The binder covers a largely nonpolar surface of a LytTR family transcriptional regulator from Aquimarina, made of exposed strands, their neighbouring loops and a helical patch. The binder has 88 residues, arranged as three helices and two strands. All structures and binding changes here come from computation, and none has been observed in an experiment.

Target sequence: MVKTGNQLKTITIEDIAYFYSEDKMTFIKLKNAERLPIEYSLKNVEHLINPKEFYRVNRKYIIHTSSISKMYYSSKSKIILHLTPATKEVQVTVAIEKIGTFKKWLGGDI

Starting binder: MSVEEEFNELLERVRRDPELRRRFRRIARRVQERAVERALARGAYLGAIVEFPSEDGVYPFGLIPGDGDPEELLEEILEEIEREMEAQ

Predicted complex (target, then binder):
């Protein structure tokens, strides 16, 4: 009997920390820190996820609230996030035009 | 035999047969696209992702709506492949 090195695996939405774009590819970052490429753009992903649980904070990141490890205002009144598991970029900035809706999303209003 | 065990046996055959591999990819994509379209039409959100083996190791392949069952997707793929093979 010959065994393959790979078996089917199901990843639930609860296993996902955030989605991000890198090098024109879209990745899923899992809570266990692994990453997986997917063939969907962040725009497409935005239509597939529950907007109460995930939010697109800028062009590169769609995040779950549980993946925010730090949040603070910069000296220029931008909202800066640190995510867990860690991103390649140390800081993730909420797009200026999204700050208001981001605050509402955190509060459960949307 | 479970659906997952049957599917894994199919994948081993796919590794050995290039024509079956092409057929598998075409059918799996079609089945998955239909499932996603139906989920979007009823407002269902993504609930799970199924990984399939590839030459590079890990490759997310199937998107499962939150009200869906990964085994149902796999079963549909198996059925369509069997149907095409019997039609030959």
């Amino acid at each position: 009997m010959v065994k393959t090195g790979n078996q089917l695996k199901t990843i639930t939405i609860e296993d996902i920390a955030y989605f991000y774009s890198e090098d024109k590819m879209t990745f899923i970052k899992l809570k266990n820190a692994e990453r997986l490429p997917i063939e969907y753009s962040l725009k497409n992903v935005e239509h597939l996820i529950n907007p109460k649980e995930f939010y697109r904070v800028n062009r590169k990141y769609i995040i779950h609230t549980s993946s925010i490890s730090k949040m603070y205002y910069s000296s220029k009144s931008k909202i800066i996030l640190h995510l867990t598991p860690a991103t390649k970029e140390v800081q993730v900035t909420v797009a200026i035009e999204k700050i208001g809706t981001f605050k509402k999303w955190l509060g459960g209003d949307i | 035999m479970s659906v997952e065990e049957e599917f894994n046996e199919l994948l081993e055959r796919v590794r050995r047969d290039p024509e079956l591999r092409r057929r598998f990819r075409r059918i799996a994509r079609r089945v998955q696209e239909r499932a996603v379209e139906r989920a979007l039409a009823r407002g269902a959100y993504l609930g799970a992702i199924v990984e399939f083996p590839s030459e590079d190791g890990v490759y997310p392949f199937g998107l499962i709506p939150g009200d869906g069952d990964p085994e149902e997707l796999l079963e549909e793929i198996l059925e369509e492949i069997e149907r095409e093979m019997e039609a030959q």

The binder's first strand pairs, backbone to backbone, with the target around K9, I11 and I13, and its second strand lies over target residues L36 to Y40. Its first and third helices meet target L8, while a loop rests near target L48. Every mutation is in the binder, and each mutant is built on and compared with the baseline, the best design so far.

## Mutant 1: first helix and first strand

Does L11->D + G47->R bind better or worse than the baseline? Worse, by prediction. The mutant has no reliable pose, so only the old contacts can guide us. Binder L11 packs on target L8, and binder G47 makes a backbone hydrogen bond with target I13. Aspartate is a poor partner for leucine, and arginine may crowd the paired strands.

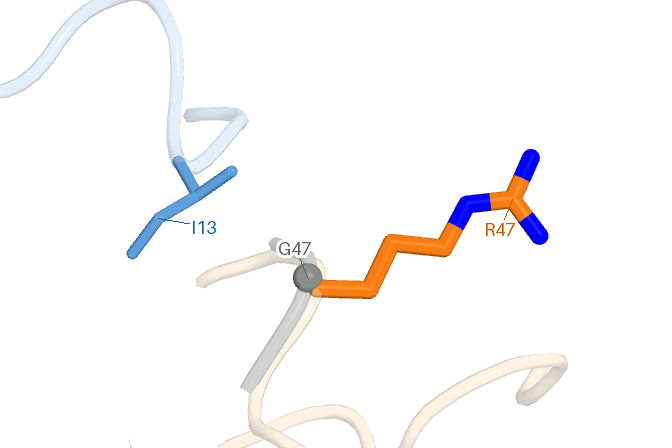
G47->R near target I13, with the old residue in gray, the new one in orange and the target in blue. Here and below, any dashes link polar atoms that lie close in one sampled model; some don't hold up in repeat predictions, and the text doesn't count them.

## Mutant 2: loop and both strands

Is L46->M + F52->Y + G57->A + V58->F a tighter or a looser binder? It is predicted to be looser, and its placement is uncertain. In the baseline, binder L46 packs on target I13 and L48, F52 on target L8, and V58 on target L36, while G57 has no steady contact. Reshaping several nonpolar contacts together may spoil the fit.

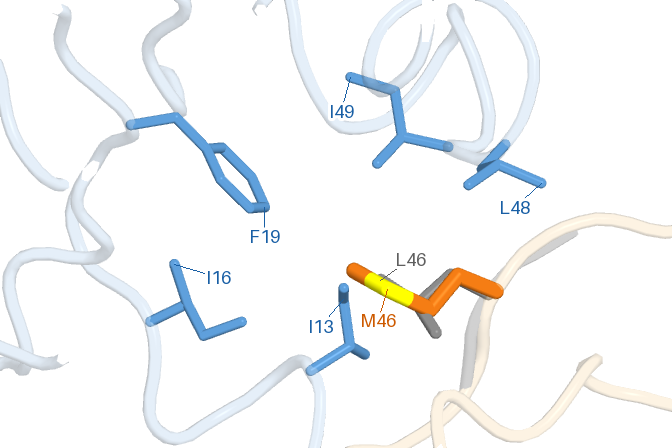
L46->M with target I13, F19 and L48.

## Mutant 3: positions 51 and 60

Should we worry that E51->I + P60->A harms binding? Yes, binding is predicted to worsen. Binder E51 pairs its backbone with target K9 and packs on K9, I11 and L36, and binder P60 covers target L36 to I38. Removing an acid beside a lysine could be costly, but no trustworthy pose emerges to check this.

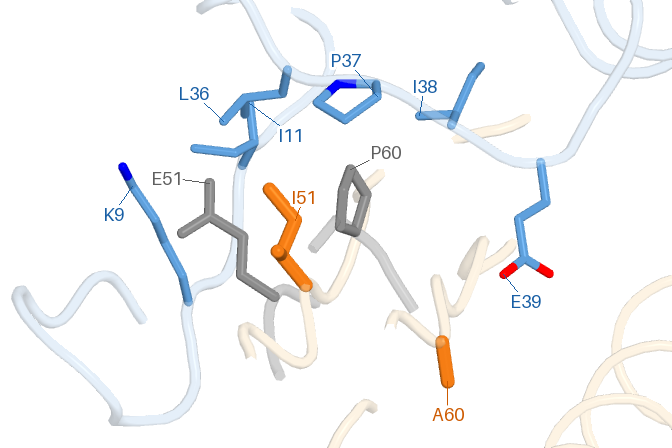
E51->I + P60->A with target K9, I11, L36 and P37.

## Mutant 4: first helix and loop

Is R15->N + L46->Q worth pursuing for binding? No, it is expected to bind worse, and it finds no convincing pose. Binder R15 has no steady target contact, so suspicion falls on position 46, where a polar amide replaces a leucine lying against target I13 and L48.

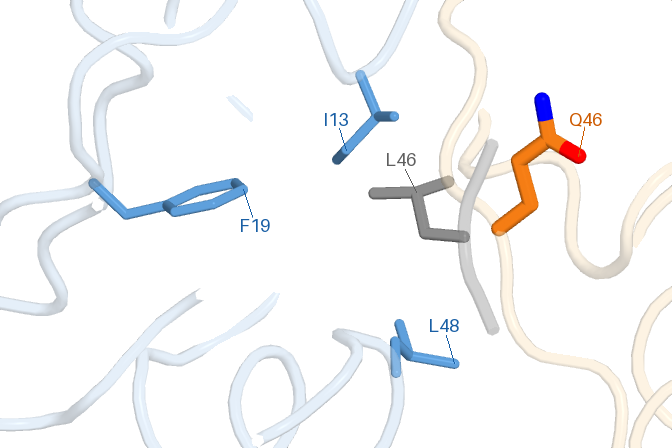
L46->Q, laid onto the earlier design's pose, with target I13, F19 and L48.

## Mutant 5: two helices and a strand

Does E4->V + L11->P + E51->R + L74->M count as a gain-of-binding mutant? No, it is computed to lose binding, and how it would dock is unclear. Binder L11 and L74 pack on target L8, which E4 only grazes. Proline could disrupt the first helix, and arginine at 51 would bring a positive charge close to target K9.

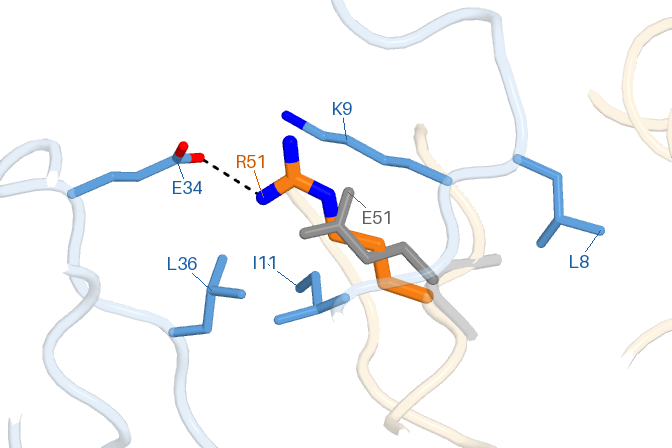
E51->R with target K9, I11 and L36.

## Mutant 6: positions 4, 46, 49 and 70

Does E4->L + L46->V + I49->Y + P70->N improve affinity? No, predicted affinity drops, with no dependable model of the complex. Binder I49 pairs with the backbone of target I11 and packs on target I28. Tyrosine may be too large there, and valine at 46 may not reach target I13 and L48. Binder E4 and P70 have little or no contact to lose.

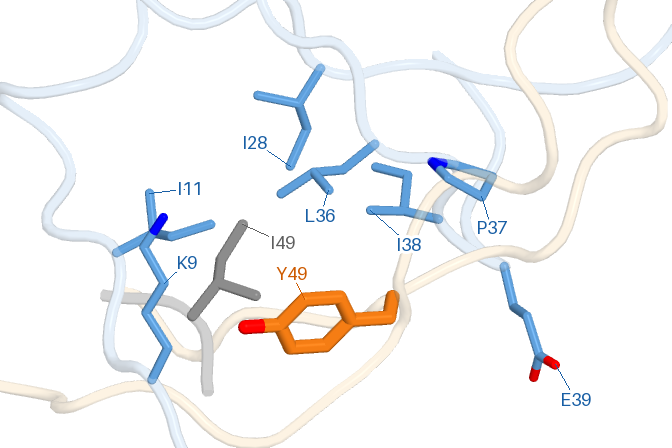
I49->Y, laid onto the earlier design's pose, with target I11, I28 and L36.

## Mutant 7: loop and second strand

Would Y45->N + P60->L bind better or worse than the baseline? Binding is predicted to fall. Binder Y45 lies across target I49, N50 and P51, a stretch that the shorter asparagine may fail to cover. Leucine also changes the shape facing target L36 to I38. With the pose unresolved, either mutation could be responsible.

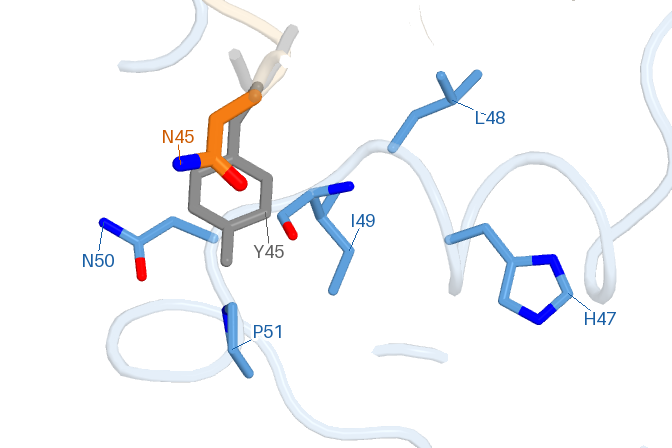
Y45->N with target I49, N50 and P51.

## Mutant 8: first helix and both strands

Is L11->E + I49->V + S54->Y + P60->L tighter or looser than the baseline? Looser, in the model, which cannot place it with assurance. Glutamate puts a charge where the binder meets target L8, valine shortens the side chain reaching target I28, and the proline over target P37 is replaced again. Binder S54 has no lasting contact.

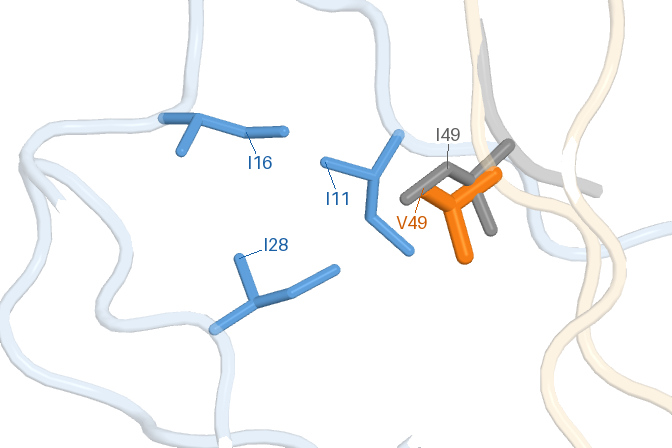
I49->V with target I11, I16 and I28.

## Mutant 9: positions 8 and 53

Is there reason to fear N8->T + P53->T? No, predicted binding stays about the same. Binder position 8 only brushes the target before and after. Binder P53 packs on target N6, whereas T53 packs on target K3 and forms a backbone hydrogen bond with Q7. Binder E12 and F52 now touch target N6, and E51 gains a salt bridge with target K9. These additions bring no clear benefit, and the baseline stays.

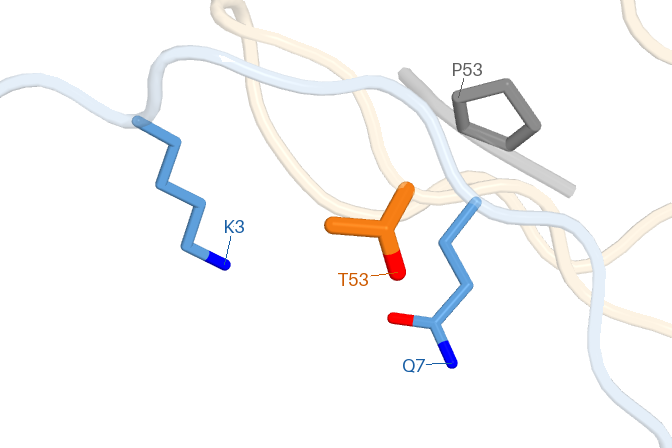
P53->T with target K3 and Q7, the old binder laid onto the new pose.

## Mutant 10: the aromatics at 7 and 45

Does F7->I + Y45->F merit a follow-up? No, it is predicted to bind worse, and its pose is in doubt. Binder F7 packs on target L8, and isoleucine may cover that leucine less well. Position 45 keeps its ring and loses only a hydroxyl, so the old packing on target I49 to P51 offers little explanation.

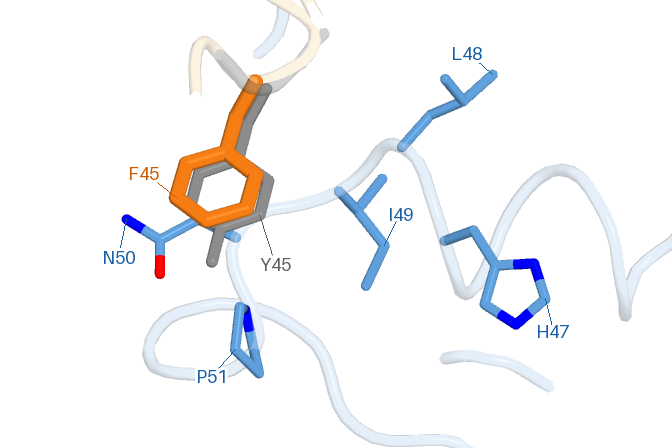
Y45->F with target I49, N50 and P51.

## Mutant 11: helix, loop and first strand

Should F7->K + L46->N + E51->R + F52->L be called a gain in binding? No, the prediction is a loss, without a credible docked structure. Binder F7 and F52 both give up rings that touch target L8. Position 46 turns polar beside target I13 and L48, and position 51 turns positive beside target K9. Any of these could contribute.

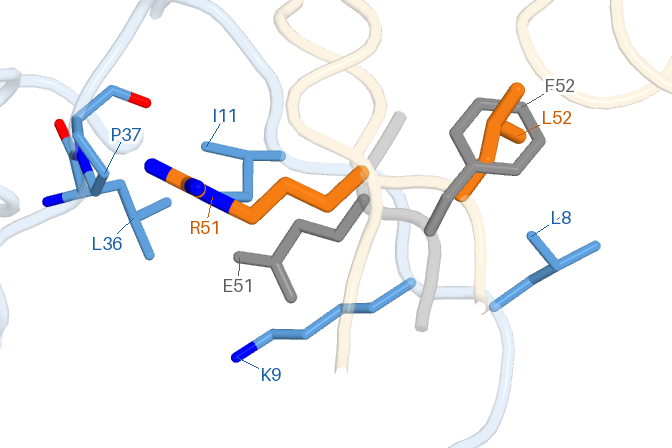
E51->R + F52->L, laid onto the earlier design's pose, with target L8, K9 and L36.

## Mutant 12: positions 45, 47, 51 and 63

Can Y45->A + G47->A + E51->Y + L63->I raise affinity? No, computed affinity falls, and the binding mode is undetermined. Alanine removes most of the side chain covering target I49 to P51. The mutations at 47 and 51 add bulk along the paired strand, and isoleucine reshapes the contact with target Y40. Their effects cannot be separated.

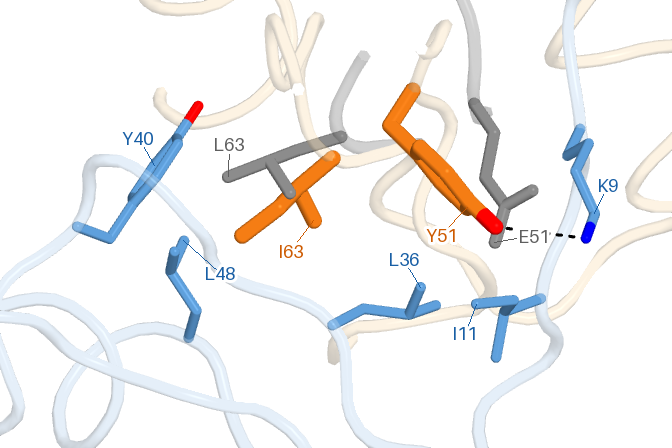
E51->Y + L63->I with target K9, L36 and Y40.

## Mutant 13: two tyrosines

If we were to order Y45->M + Y59->I, should we expect better or worse binding? Worse, according to the prediction. Binder Y59 packs on target E39 and hydrogen-bonds to it, and Y45 covers target I49 to P51. Both rings go, but with no firm pose it is unclear whether either loss is the cause.

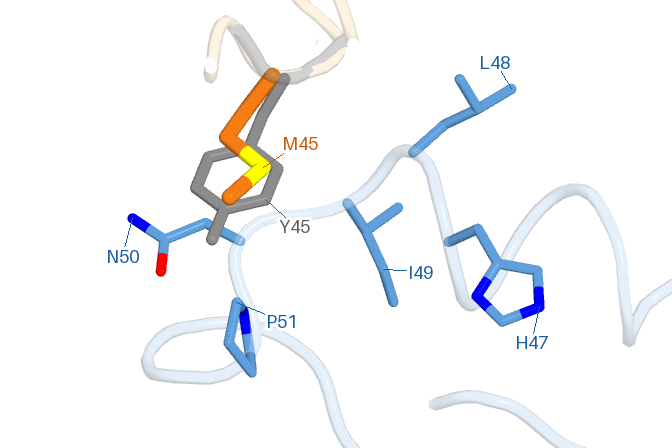
Y45->M with target I49, N50 and P51.

## Mutant 14: positions 11, 50, 51 and 59

Does L11->Q + V50->I + E51->D + Y59->R tighten or loosen binding? Neither, as predicted affinity roughly matches the baseline. Binder Q11 leaves target L8, but I50 now packs on it, perhaps compensating. D51 keeps the negative charge, the backbone bond to target K9 and the packing on K9 and L36, while losing I11. R59 trades target E39 for P37, and binder P53 loses target N6.

Evidently neither L11 nor Y59 is indispensable. The starting design remains the baseline.

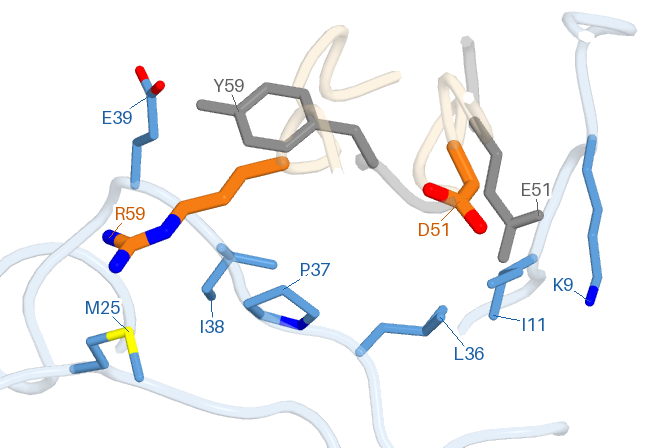
E51->D + Y59->R with target K9, L36, P37 and E39.

## Mutant 15: second strand and third helix

Might Y59->P + P70->L wreck binding? No, it is predicted to enhance it. Binder P70 has no steady contact, whereas L70 packs on target T10, and leucine also generally suits a helix. P59 gives up the hydrogen bond to target E39 and hardly reaches it. Binder L11, I49 and E51 also lose packing on target L8, I28 and K9, respectively.

With so much lost, the contacts do not fully explain the gain. Both mutations carry forward into the new baseline.

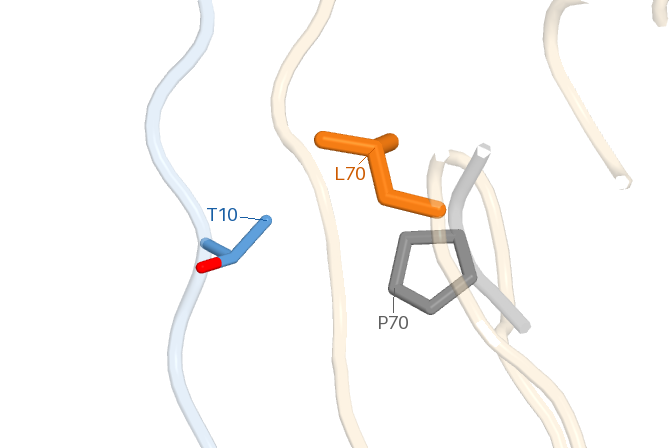
P70->L with target T10.

## Mutant 16: second helix, loop and strands

Is Q32->N + Y45->K + A48->R + P60->M worth taking further? Yes, it is predicted to bind far better. Binder Q32 has no steady contact, but N32 hydrogen-bonds to target Y40 through both backbone and side chain. K45 keeps the tyrosine's packing on target L48 and I49, drops N50 and P51, and hydrogen-bonds to the backbone of target H47. Lysine suits such a spot because it has a nonpolar stem and a polar tip.

Binder position 48 only skims the target before and after, and 60 has no steady contact in either model. Elsewhere, binder L11 regains target L8, F61 loses target I38, and R29 packs on target E39, although binder E33 sits unfavorably near that same acid. The new hydrogen bonds plausibly help, but no mutation is tested alone. All four join the baseline.

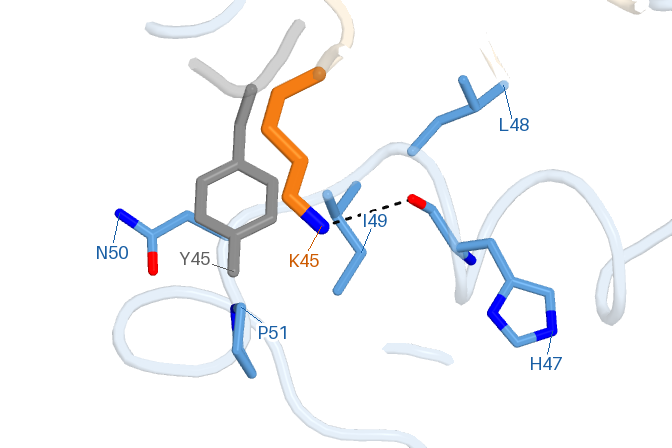
Y45->K with target H47, L48 and I49.

## Mutant 17: positions 15, 25, 58 and 61

Is R15->S + R25->Y + V58->N + F61->G a gain-of-binding mutant? Yes, it gains binding in the prediction. Binder Y25 packs on and hydrogen-bonds to target E39, where R25 has no steady contact. G61 exchanges the phenylalanine's packing on target L36 and P37 for a backbone hydrogen bond with P37, perhaps because removing the ring lets the chains approach. S15 loses the arginine's bond to target N6, and position 58 remains without steady contact.

Binder E51 and P59 now pack on target L36, N8 bonds to the backbone of target L8, and the like-charge encounter between binder E33 and target E39 disappears. In exchange, binder G47 loses its bond to target I13, and F52 leaves target L8. The whole set enters the baseline.

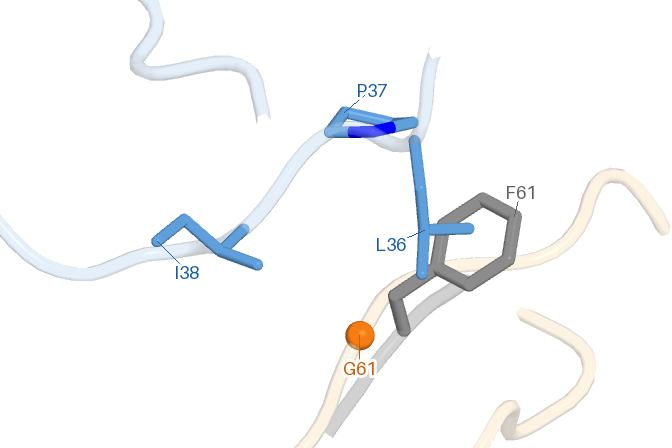
F61->G with target L36, P37 and I38.

## Mutant 18: two leucines

Does L63->Y + L70->M strengthen binding? No, predicted affinity drops sharply. Binder L63 packs on target I38 and Y40. Y63 keeps Y40, bonding to it through the backbone, but trades I38 for target L48. M70 packs on target L8, which L70 only grazes in this baseline.

Meanwhile, binder N32 loses its backbone bond to target Y40, Y25 its packing on target E39, and L46 its packing on target F19. The larger ring may displace its neighbours, though the methionine could share the blame. Neither mutation is kept.

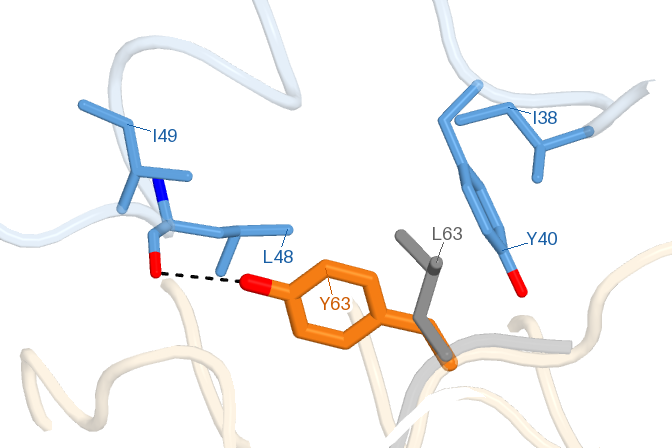
L63->Y with target I38, Y40 and L48.

## Mutant 19: second and third helices

Would E33->R + L73->F bind better or worse than the baseline? Neither, as it is computed to be about the same. Binder R33 keeps the glutamate's backbone bond to target Y40, adds packing there and bonds to the backbone of target E39. Position 73 has no steady contact either way. Binder N32 gains packing on target Y40, but Y25, L46 and V50 lose theirs on target E39, F19 and T10, respectively. The changes may cancel, and the baseline stands.

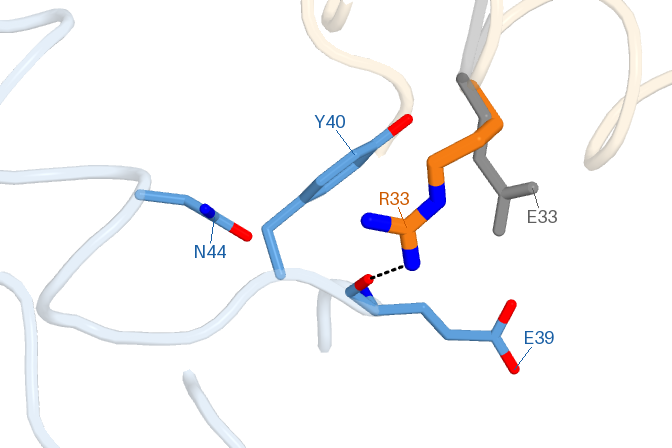
E33->R with target E39, Y40 and N44.

## What the target wants

The best design overall is mutant 17, which also carries the mutations of mutants 15 and 16. It is predicted to bind far better than the start, and its interface is modelled with confidence.

Final binder: MSVEEEFNELLERVSRDPELRRRFYRIARRVNERAVERALARGAKLGRIVEFPSEDGNPMGGLIPGDGDLEELLEEILEEIEREMEAQ

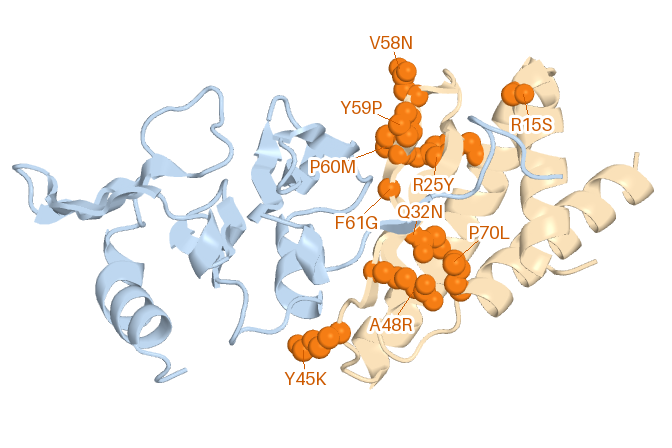
The whole final complex, with the target in pale blue, the binder in pale orange and side chains that differ from the start as orange spheres.

The predictions favor backbone pairing flanked by well-fitted nonpolar side chains. Binder I49 and E51 pair with target I11 and K9, and G61 bonds to target P37. Binder F7, L11, V50 and L74 surround target L8. Binder L46 lies against target I13, F19 and L48, I49 reaches target I28, and L63 covers target I38 and Y40. Binder P59 packs on target L36, and M60, in the final model, covers target P37 to E39.

Polar groups are favored where they have partners: an acid at binder position 51 for target K9, Y25 and R29 for target E39, N32 for target Y40, and K45 for the backbone of target H47.

The predictions argue against replacing binder F7, L46, I49 or L63, adding a side chain at G47, or removing the negative charge at 51. Every mutant with such a change fares worse, though always alongside other mutations. Positions 45 and 60 show why that caveat matters: several mutants altered there do worse, yet K45 and M60 are both part of the design predicted to bind best.